A single tryptophan sits in one of the helices of the flagellar protein FliT from a Rhodocyclaceae bacterium, our target here. The binder was an antibody Fv, and each mutant was compared with the template, the best design up to that point. All structures and binding changes came from a computational model, and none was measured.

The target: MPGSDLLHRFEDMATVSRRMVEAAQANAWDELLSLNDDLVRQREAIAALPPTGAAQLPIPQQARIGTLIREMQGHDHRIREVVGPMRDSLRDLLARKDRSLDLDRTYGAFRQSR

The starting Fv: VH: QVQLVQSGAEVKKPGSSVKVSCKASGGNFILYIISWVRQAPGQGLEWMGWIFKIFDVANYAQKFQGRVIITADESSNTAYMELNSLKSEDTAVYYCAKNKRGSGGLLSVLRGIVLGIWGQGTMVTVSS VL: DIVLTQTPLSLPVSLGDQASISCRSSQSLLYSDGNTYLHWYLQKPGQSPKLLIYKVSNRASGVPDRFSGSGSGTDFTLKISRVEAEDLGVYFCSQGTSLFGITFGAGTKLELK

Here is the predicted structure of the unmutated complex.
Amino acid sequence: MPGSDLLHRFEDMATVSRRMVEAAQANAWDELLSLNDDLVRQREAIAALPPTGAAQLPIPQQARIGTLIREMQGHDHRIREVVGPMRDSLRDLLARKDRSLDLDRTYGAFRQSR
Amino acid sequence: QVQLVQSGAEVKKPGSSVKVSCKASGGNFILYIISWVRQAPGQGLEWMGWIFKIFDVANYAQKFQGRVIITADESSNTAYMELNSLKSEDTAVYYCAKNKRGSGGLLSVLRGIVLGIWGQGTMVTVSS
Amino acid sequence: DIVLTQTPLSLPVSLGDQASISCRSSQSLLYSDGNTYLHWYLQKPGQSPKLLIYKVSNRASGVPDRFSGSGSGTDFTLKISRVEAEDLGVYFCSQGTSLFGITFGAGTKLELK
């Protein structure tokens, strides 16, 4: 059962990682950050398992874990691609902040945004 | 649970620089907004700036613009605050802190600078 | 810049007392999105500050319901219905967003008589 627990943990991590891509695509930053916390919890669960290592699993299970790791690496790459345009918007917003400072505070409900 | 662990205390001479580190435990920390706040002995809190590493963007308080550089290293999951041209009034405990998540999209997250998790602090003493 | 003025700067209490701390802002803290970004932190002796209340009245995770925040515009209050020993320390109000930065009040020390 230790080998089954290890594979199950990697499957859970890959599921969280895929959902993180979807959250980034949807501009759901609160969900993205929550999923990141889940990922940390799954890594901690793996660290708590006996140190038998993946090398002691049947060959098909070792191959499956390798595939899951490559999928998660691809998800990291995809998230960075999705957020690239948002970076330009953020830099532009920060460059303007001093010019708009008094208007936002003075009028209270001057602007709405997400 | 996320934890922030800072580098140890430093003693510096006026005119020199200090670089304080803040290591986050686990996860993809580049998604965090990491702020730096200082507290001179017996004094209140003073915000210095933040970094949002996935966007490679930093923002500084006007008082520190030109003297502070906030960076992060993704491979070590560590943020840094470097303060240059040190003066005796820079003697303080320096804290890093992680933003508490707001609701919704990116702009909503940026509106909610609420410092939810704090590091243990790093004492920096500037004396001749 | 927005100035936050806390009163009192020192608040001596007996355990079990009700305590009330005021924070006054030099400008309205109501933002264009309808939110008020006024927060409270507690710093116990020898510790880092910890988030207590965010956006006027929302308790952070693990904060007992004896803490309550209220106020609007420029005037804000933190109340502790029954002070316990673990509540002693310095309370800071804070305002701001990532776009405009944050500022802190000078602090109110809650201490035993």
């Amino acid at each position: 059962m230790p080998g089954s627990d290890l594979l199950h943990r990697f499957e859970d991590m890959a599921t969280v990682s895929r959902r993180m891509v979807e959250a980034a695509q949807a501009n759901a930053w609160d969900e993205l950050l929550s999923l990141n916390d889940d990922l940390v919890r799954q890594r901690e669960a793996i660290a708590a398992l006996p140190p038998t290592g993946a090398a002691q699993l049947p060959i098909p299970q070792q191959a499956r874990i390798g595939t899951l790791i490559r999928e998660m690496q691809g998800h990291d790459h995809r998230i960075r691609e999705v957020v690239g345009p948002m970076r330009d918007s953020l830099r532009d917003l920060l460059a303007r902040k001093d010019r708009s400072l008094d208007l936002d505070r003075t009028y209270g409900a001057f602007r709405q945004s997400r | 649970q996320v934890q922030l662990v800072q580098s140890g205390a430093e003693v510096k001479k006026p005119g020199s620089s200090v670089k304080v580190s803040c290591k986050a435990s686990g996860g993809n920390f580049i998604l965090y907004i990491i702020s730096w706040v200082r507290q001179a002995p017996g004094q209140g809190l003073e915000w210095m700036g933040w970094i949002f590493k996935i966007f490679d963007v930093a923002n500084y308080a006007q008082k520190f613009q030109g003297r502070v550089i906030i960076t992060a290293d993704e491979s070590s999951n560590t943020a840094y605050m470097e303060l240059n041209s040190l003066k005796s009034e820079d003697t303080a405990v320096y804290y890093c802190a992680k933003n508490k998540r707001g609701s919704g999209g990116l702009l909503s997250v940026l509106r909610g600078i609420v410092l939810g998790i704090w590091g243990q602090g790093t004492m920096v003493t500037v004396s001749s | 810049d927005i100035v936050l003025t806390q009163t009192p700067l020192s608040l001596p209490v007996s355990l079990g007392d009700q305590a009330s701390i005021s924070c006054r802002s030099s400008q309205s803290l109501l933002y264009s999105d309808g939110n008020t970004y006024l927060h409270w932190y507690l710093q116990k002796p020898g510790q880092s500050p910890k988030l207590l209340i965010y956006k006027v009245s929302n308790r952070a995770s693990g904060v007992p319901d004896r803490f309550s925040g209220s106020g609007s515009g420029t005037d804000f209050t933190l109340k502790i219905s029954r002070v316990e020993a673990e509540d002693l320390g310095v309370y800071f109000c804070s305002q701001g967003t990532s776009l405009f930065g944050i500022t802190f009040g000078a602090g109110t020390k809650l201490e035993l008589k």

Numbering runs sequentially along each chain. Antibody residues are marked heavy-chain or light-chain, and unmarked residues belong to the target. At the start, all three heavy-chain CDRs met the tryptophan, W29, while CDR-L3 reached toward L93.

## Heavy-chain F55T

Heavy-chain F55T left predicted affinity about unchanged. The CDR-H2 phenylalanine had rested against W29, V83, M86, R87 and L90, whereas threonine reached only V83 and R87. New contacts elsewhere, including light-chain L99 with L94, may have offset the loss. The template stayed as it was.

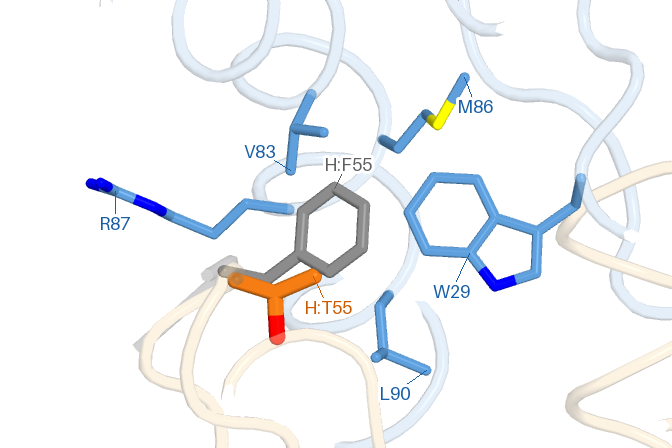
Heavy-chain F55T beside W29, V83, M86, R87 and L90, with the old side chain gray, the new one orange and target residues blue. The close-ups each come from a single predicted structure, whose polar contacts are dashed; the discussion ignores those that don't recur across predictions.

## Heavy-chain L107A

With heavy-chain L107A, the modelled complex seemed more tightly bound. The CDR-H3 leucine had only grazed L93 and R114. In a shifted pose, alanine nestled against the target's F110 and R111 and made a backbone-to-backbone hydrogen bond with F110, while heavy-chain L110 gained Y107 and F110. Trimming the side chain probably let the loop approach more closely. This mutant became the template.

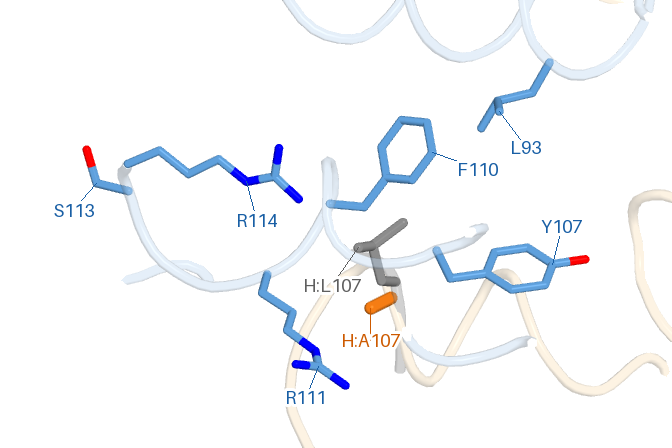
Heavy-chain L107A with the target's L93, Y107, F110, R111, S113 and R114.

## Heavy-chain Y32P + light-chain Y37L

Our calculations indicated that heavy-chain Y32P + light-chain Y37L strongly disfavored complex formation. The CDR-H1 proline still touched L33, but the CDR-L1 leucine lost the tyrosine's contact with L103. Light-chain S32 also lost its hydrogen bonds to the backbone of L103 and D104. A loosened CDR-L1 could explain the drop, though proline may also have strained CDR-H1.

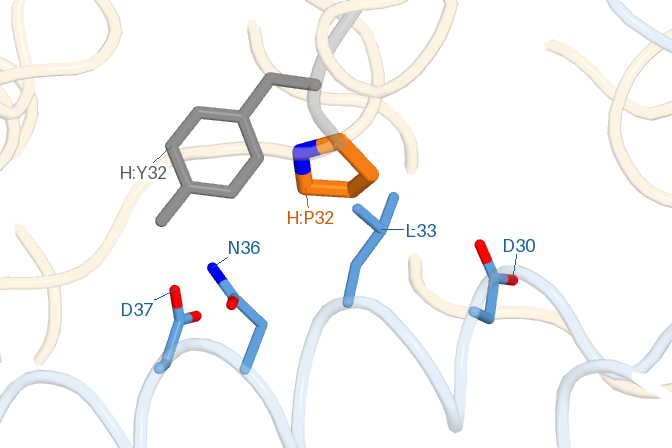
Heavy-chain Y32P near D30, L33, N36 and D37.

## Heavy-chain N28P + Y32E + L106H and light-chain S32F

Predicted binding was diminished by heavy-chain N28P + Y32E + L106H with light-chain S32F. In CDR-H1, proline picked up V40 and glutamate kept L33. Histidine in CDR-H3 gave up the leucine's packing against W29, M86 and F110. The CDR-L1 phenylalanine traded serine's hydrogen bonds with D102, L103 and D104 for contacts with the target's Y107 and R111. The pose moved, and heavy-chain G104 lost its bonds to W29 and D30, leaving several plausible culprits.

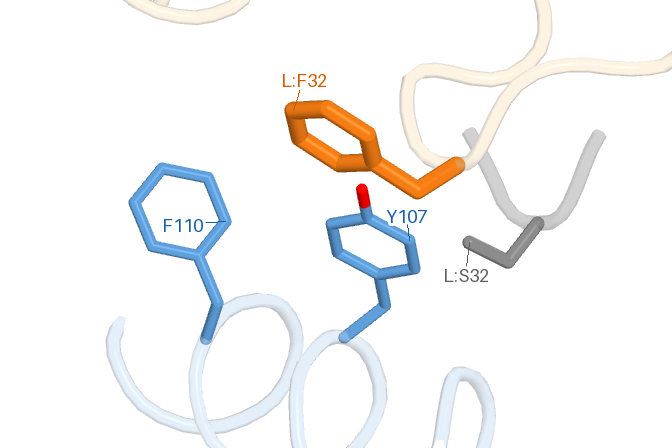
Light-chain S32F with Y107 and F110, the old binder laid onto the new pose.

## Light-chain S98D

As a result of light-chain S98D, computed affinity decreased. The CDR-L3 serine had hydrogen-bonded to Y107, but aspartate found no lasting partner, and CDR-H3 lost packing against Y107 and F110. A charge without a partner is costly to shield from water, which may be why aspartate suited this spot poorly.

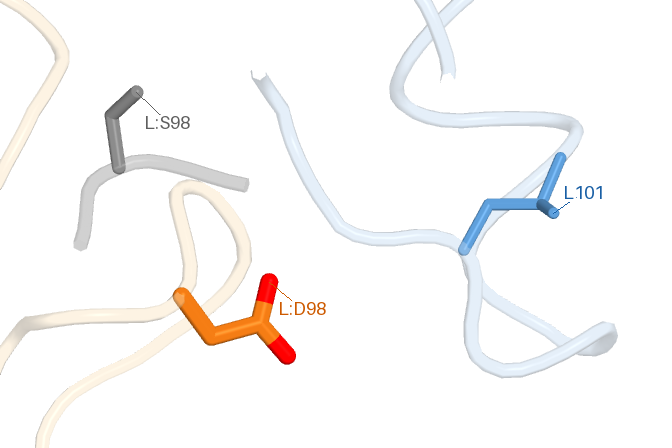
Light-chain S98D near L101, the old binder laid onto the new pose.

## Heavy-chain G104I

Predicted binding after heavy-chain G104I was weaker. This CDR-H3 glycine had bonded directly to the backbone of W29 and D30. Isoleucine retained a hydrogen bond to D30 but lost the backbone pairing, and heavy-chain L106 let go of N27. The close fit probably depended on glycine's small size and flexibility.

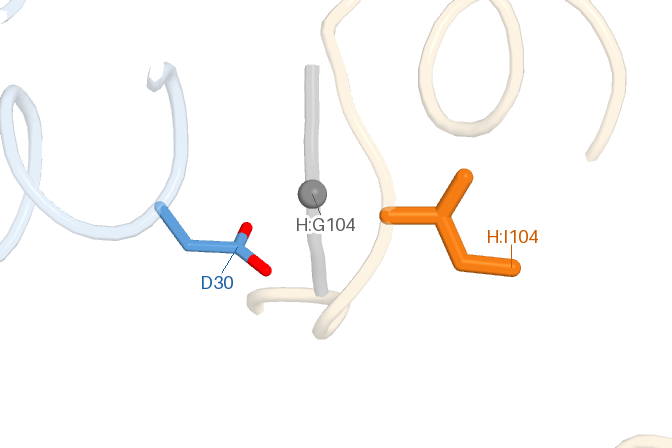
Heavy-chain G104I next to D30.

## Heavy-chain L31F + R111K

Heavy-chain L31F + R111K raised predicted affinity. The CDR-H1 phenylalanine kept the leucine's contacts with W29, L33 and N36 and extended to M20, L32 and I79, apparently filling a hydrophobic recess. The CDR-H3 lysine preserved the salt bridge with D104 and packing on Y107, and added L103. It also removed a close approach between the antibody's arginine and the target's R111, both positively charged. Either change could have helped, and both entered the template.

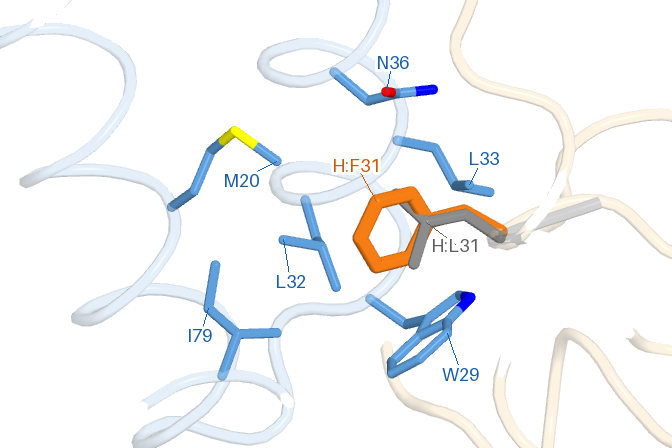
Heavy-chain L31F among M20, W29, L32, L33, N36 and I79.

## Heavy-chain V57I

With heavy-chain V57I, the modelled complex seemed about as tightly bound as before. The larger CDR-H2 side chain added R87 to the valine's contacts with L90 and R91. However, heavy-chain D56 lost its backbone hydrogen bond to R91 and heavy-chain F31 lost L33, perhaps cancelling the gain. The template kept valine.

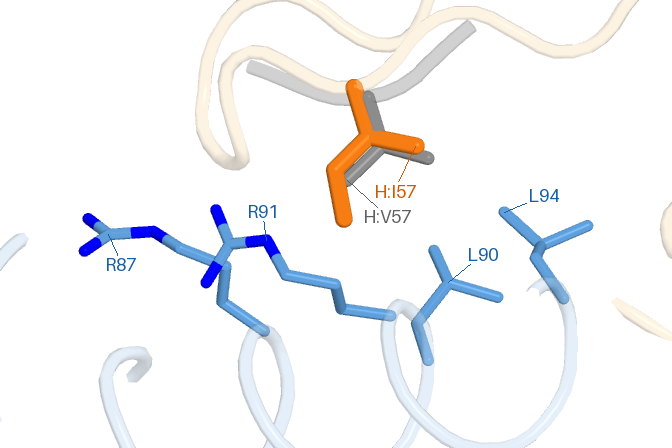
Heavy-chain V57I alongside R87, L90, R91 and L94.

## Heavy-chain I54F + A107R and light-chain D33N + L99K

The calculations indicated that heavy-chain I54F + A107R with light-chain D33N + L99K heavily disfavored binding, and the pose shifted. The CDR-H2 phenylalanine exchanged R80 and R87 for I79 and V83. Arginine formed a salt bridge with D104 but lost alanine's close fit against F110. On the light chain, asparagine no longer touched L103, and lysine abandoned L93, L94 and Y107. The new salt bridge apparently could not repay so much lost packing.

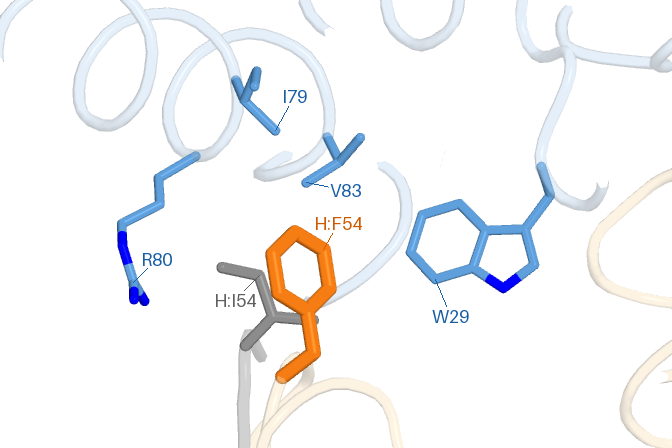
Heavy-chain I54F with W29, I79, R80 and V83.

## Heavy-chain G27A + V57I + R101G + I113F

Predicted binding was enhanced by heavy-chain G27A + V57I + R101G + I113F. The CDR-H1 alanine merely brushed D37 and V40, and the isoleucine again added R87. In CDR-H3, glycine shed most of arginine's contact with L33 and S34, while neither isoleucine nor phenylalanine at position 113 held on to the target.

These contacts do not explain the gain, especially as heavy-chain V57I had been neutral alone. All four substitutions were carried forward.

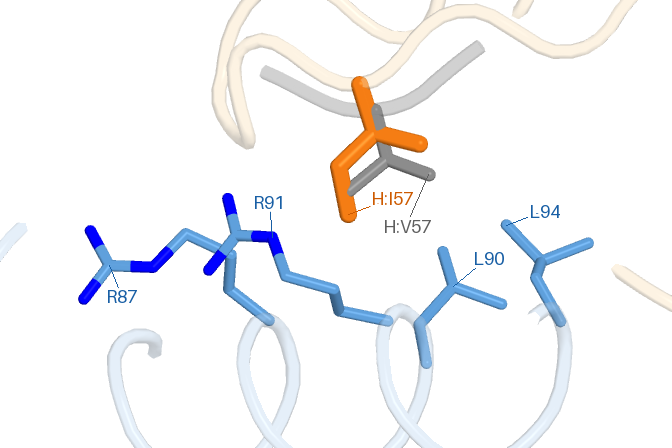
Heavy-chain V57I with R87, L90, R91 and L94.

## Heavy-chain N59L + G105K

Following heavy-chain N59L + G105K, computed affinity fell. The CDR-H2 asparagine had packed against L94, which leucine hardly reached despite being more hydrophobic. Lysine leaned on N27, where glycine had made only glancing contact. It may have disturbed the CDR-H3 turn beside heavy-chain G104, but the two effects could not be separated.

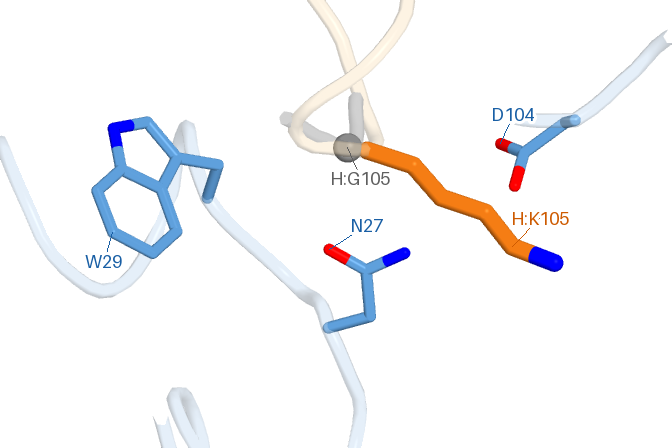
Heavy-chain G105K with N27, W29 and D104.

## Heavy-chain I57D + G105A and light-chain Y31R + L99F

After heavy-chain I57D + G105A with light-chain Y31R + L99F, predicted binding was much weaker. Aspartate made a salt bridge with R91 but surrendered R87 and L90. The CDR-L3 phenylalanine held only L94, where leucine had also reached L93 and L103. The alanine barely met the target, and light-chain position 31 had no stable contact before or after. Lost hydrophobic packing seemed the likeliest cause.

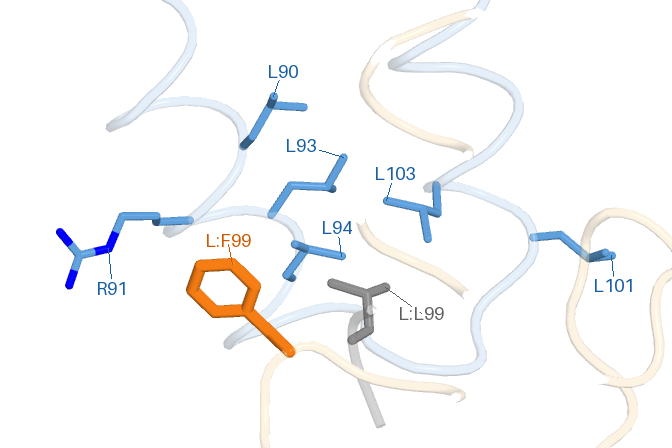
Light-chain L99F with L90, R91, L93, L94, L101 and L103.

## Heavy-chain F31M

Heavy-chain F31M lowered predicted affinity. Methionine touched L32, L33 and N36 but lost the ring's contacts with M20 and I79, and heavy-chain N28 lost its backbone hydrogen bond to N36. Leucine had also fallen short of M20 and I79, suggesting that this recess needed aromatic bulk as well as hydrophobicity.

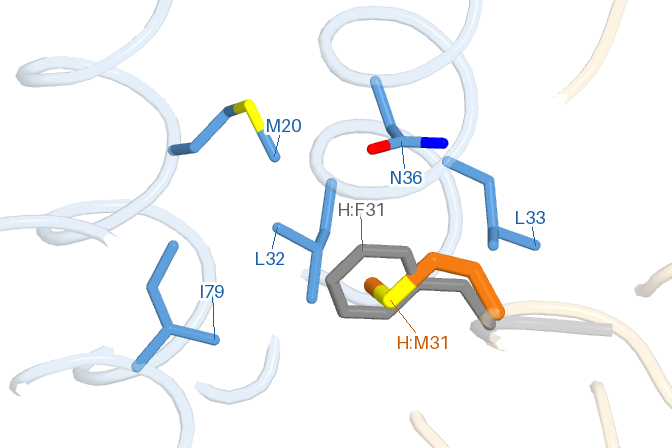
Heavy-chain F31M among M20, L32, L33, N36 and I79.

## Heavy-chain Y32F + light-chain S98D

With heavy-chain Y32F + light-chain S98D, the modelled complex seemed far more loosely bound. Without the tyrosine hydroxyl, the CDR-H1 ring lost its hydrogen bond to D37 and moved from L33 to V40. The CDR-L3 aspartate again found no partner. It had already been unfavorable alone on an earlier template, so the missing hydroxyl may account for only part of the drop.

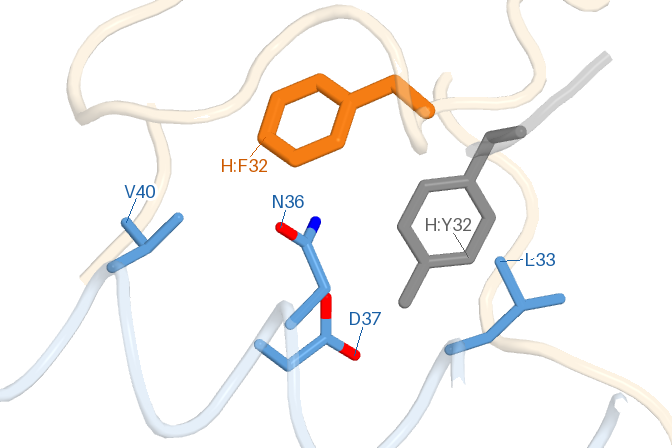
Heavy-chain Y32F near L33, N36, D37 and V40.

## Light-chain T97I + L99R

Our calculations indicated that light-chain T97I + L99R disfavored complex formation. Isoleucine only skimmed L101, from a CDR-L3 position that had lacked steady contact. Arginine replaced firm packing against L93, L94 and L103 with slight touches on L93, R96 and D98. Like lysine before it, the charged side chain appeared to be a poor match for this cluster of leucines.

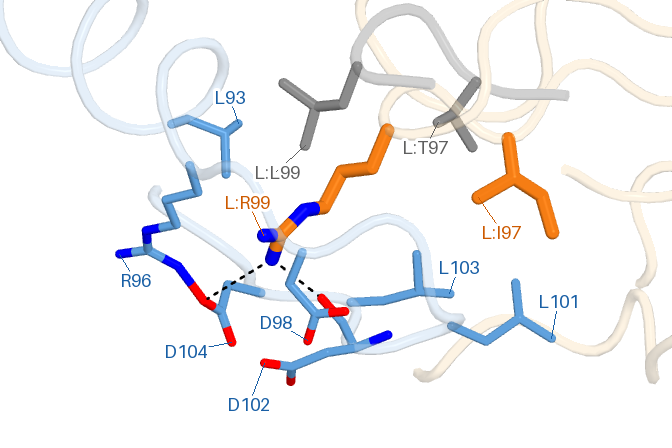
Light-chain T97I + L99R with L93, R96, D98, L101, D102, L103 and D104.

## Heavy-chain G104S + G105L

Predicted binding was reduced by heavy-chain G104S + G105L. Serine lost glycine's hydrogen bonds with W29 and D30. In a shifted pose, the new leucine took over the contacts with N27 and W29 that heavy-chain L106 had made, and also met M86. CDR-H3 seemed to have slid along the target, and even the small serine did not preserve the backbone pairing in this combination.

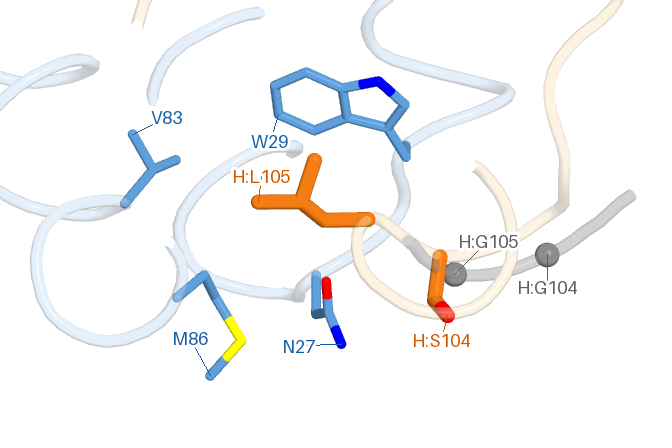
Heavy-chain G104S + G105L with N27, W29, V83 and M86, the old binder laid onto the new pose.

## What this target wants

The best design carried heavy-chain G27A + L31F + V57I + R101G + L107A + R111K + I113F and the original light chain. It was predicted to bind far better than the starting Fv, with a confidently modelled interface.

Its sequence: VH: QVQLVQSGAEVKKPGSSVKVSCKASGANFIFYIISWVRQAPGQGLEWMGWIFKIFDIANYAQKFQGRVIITADESSNTAYMELNSLKSEDTAVYYCAKNKGGSGGLASVLKGFVLGIWGQGTMVTVSS VL: DIVLTQTPLSLPVSLGDQASISCRSSQSLLYSDGNTYLHWYLQKPGQSPKLLIYKVSNRASGVPDRFSGSGSGTDFTLKISRVEAEDLGVYFCSQGTSLFGITFGAGTKLELK

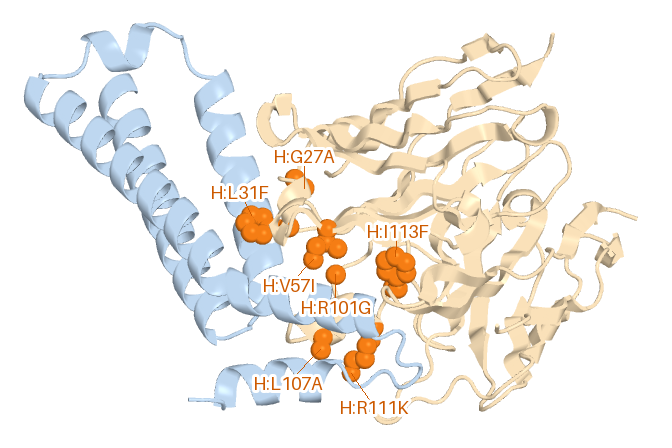
The whole final complex, with the target pale blue, the binder pale orange and side chains that differ from the start as orange spheres.

The predictions favored hydrophobic side chains of the right shape. Heavy-chain F31 reached M20 and I79, heavy-chain F52, F55 and L106 surrounded W29, and light-chain L99 fitted against L93, L94 and L103. Heavy-chain position 55 tolerated threonine, and position 57 accepted valine or isoleucine against L90.

In CDR-H3, they favored glycine at heavy-chain 104 for backbone pairing with W29 and D30, and alanine over leucine at heavy-chain 107. The best model's polar anchors included heavy-chain Y32 with D37, heavy-chain K111 with D104, and heavy-chain framework residue E74 with R80, though their individual worth was not isolated.

The predictions argued against replacing heavy-chain G104, giving up the ring of heavy-chain F31, or placing aspartate at light-chain 98. With less certainty, since these changes came in groups, they also disfavored replacing heavy-chain G105, heavy-chain Y32 or light-chain L99, and trading hydrophobic packing for a new salt bridge.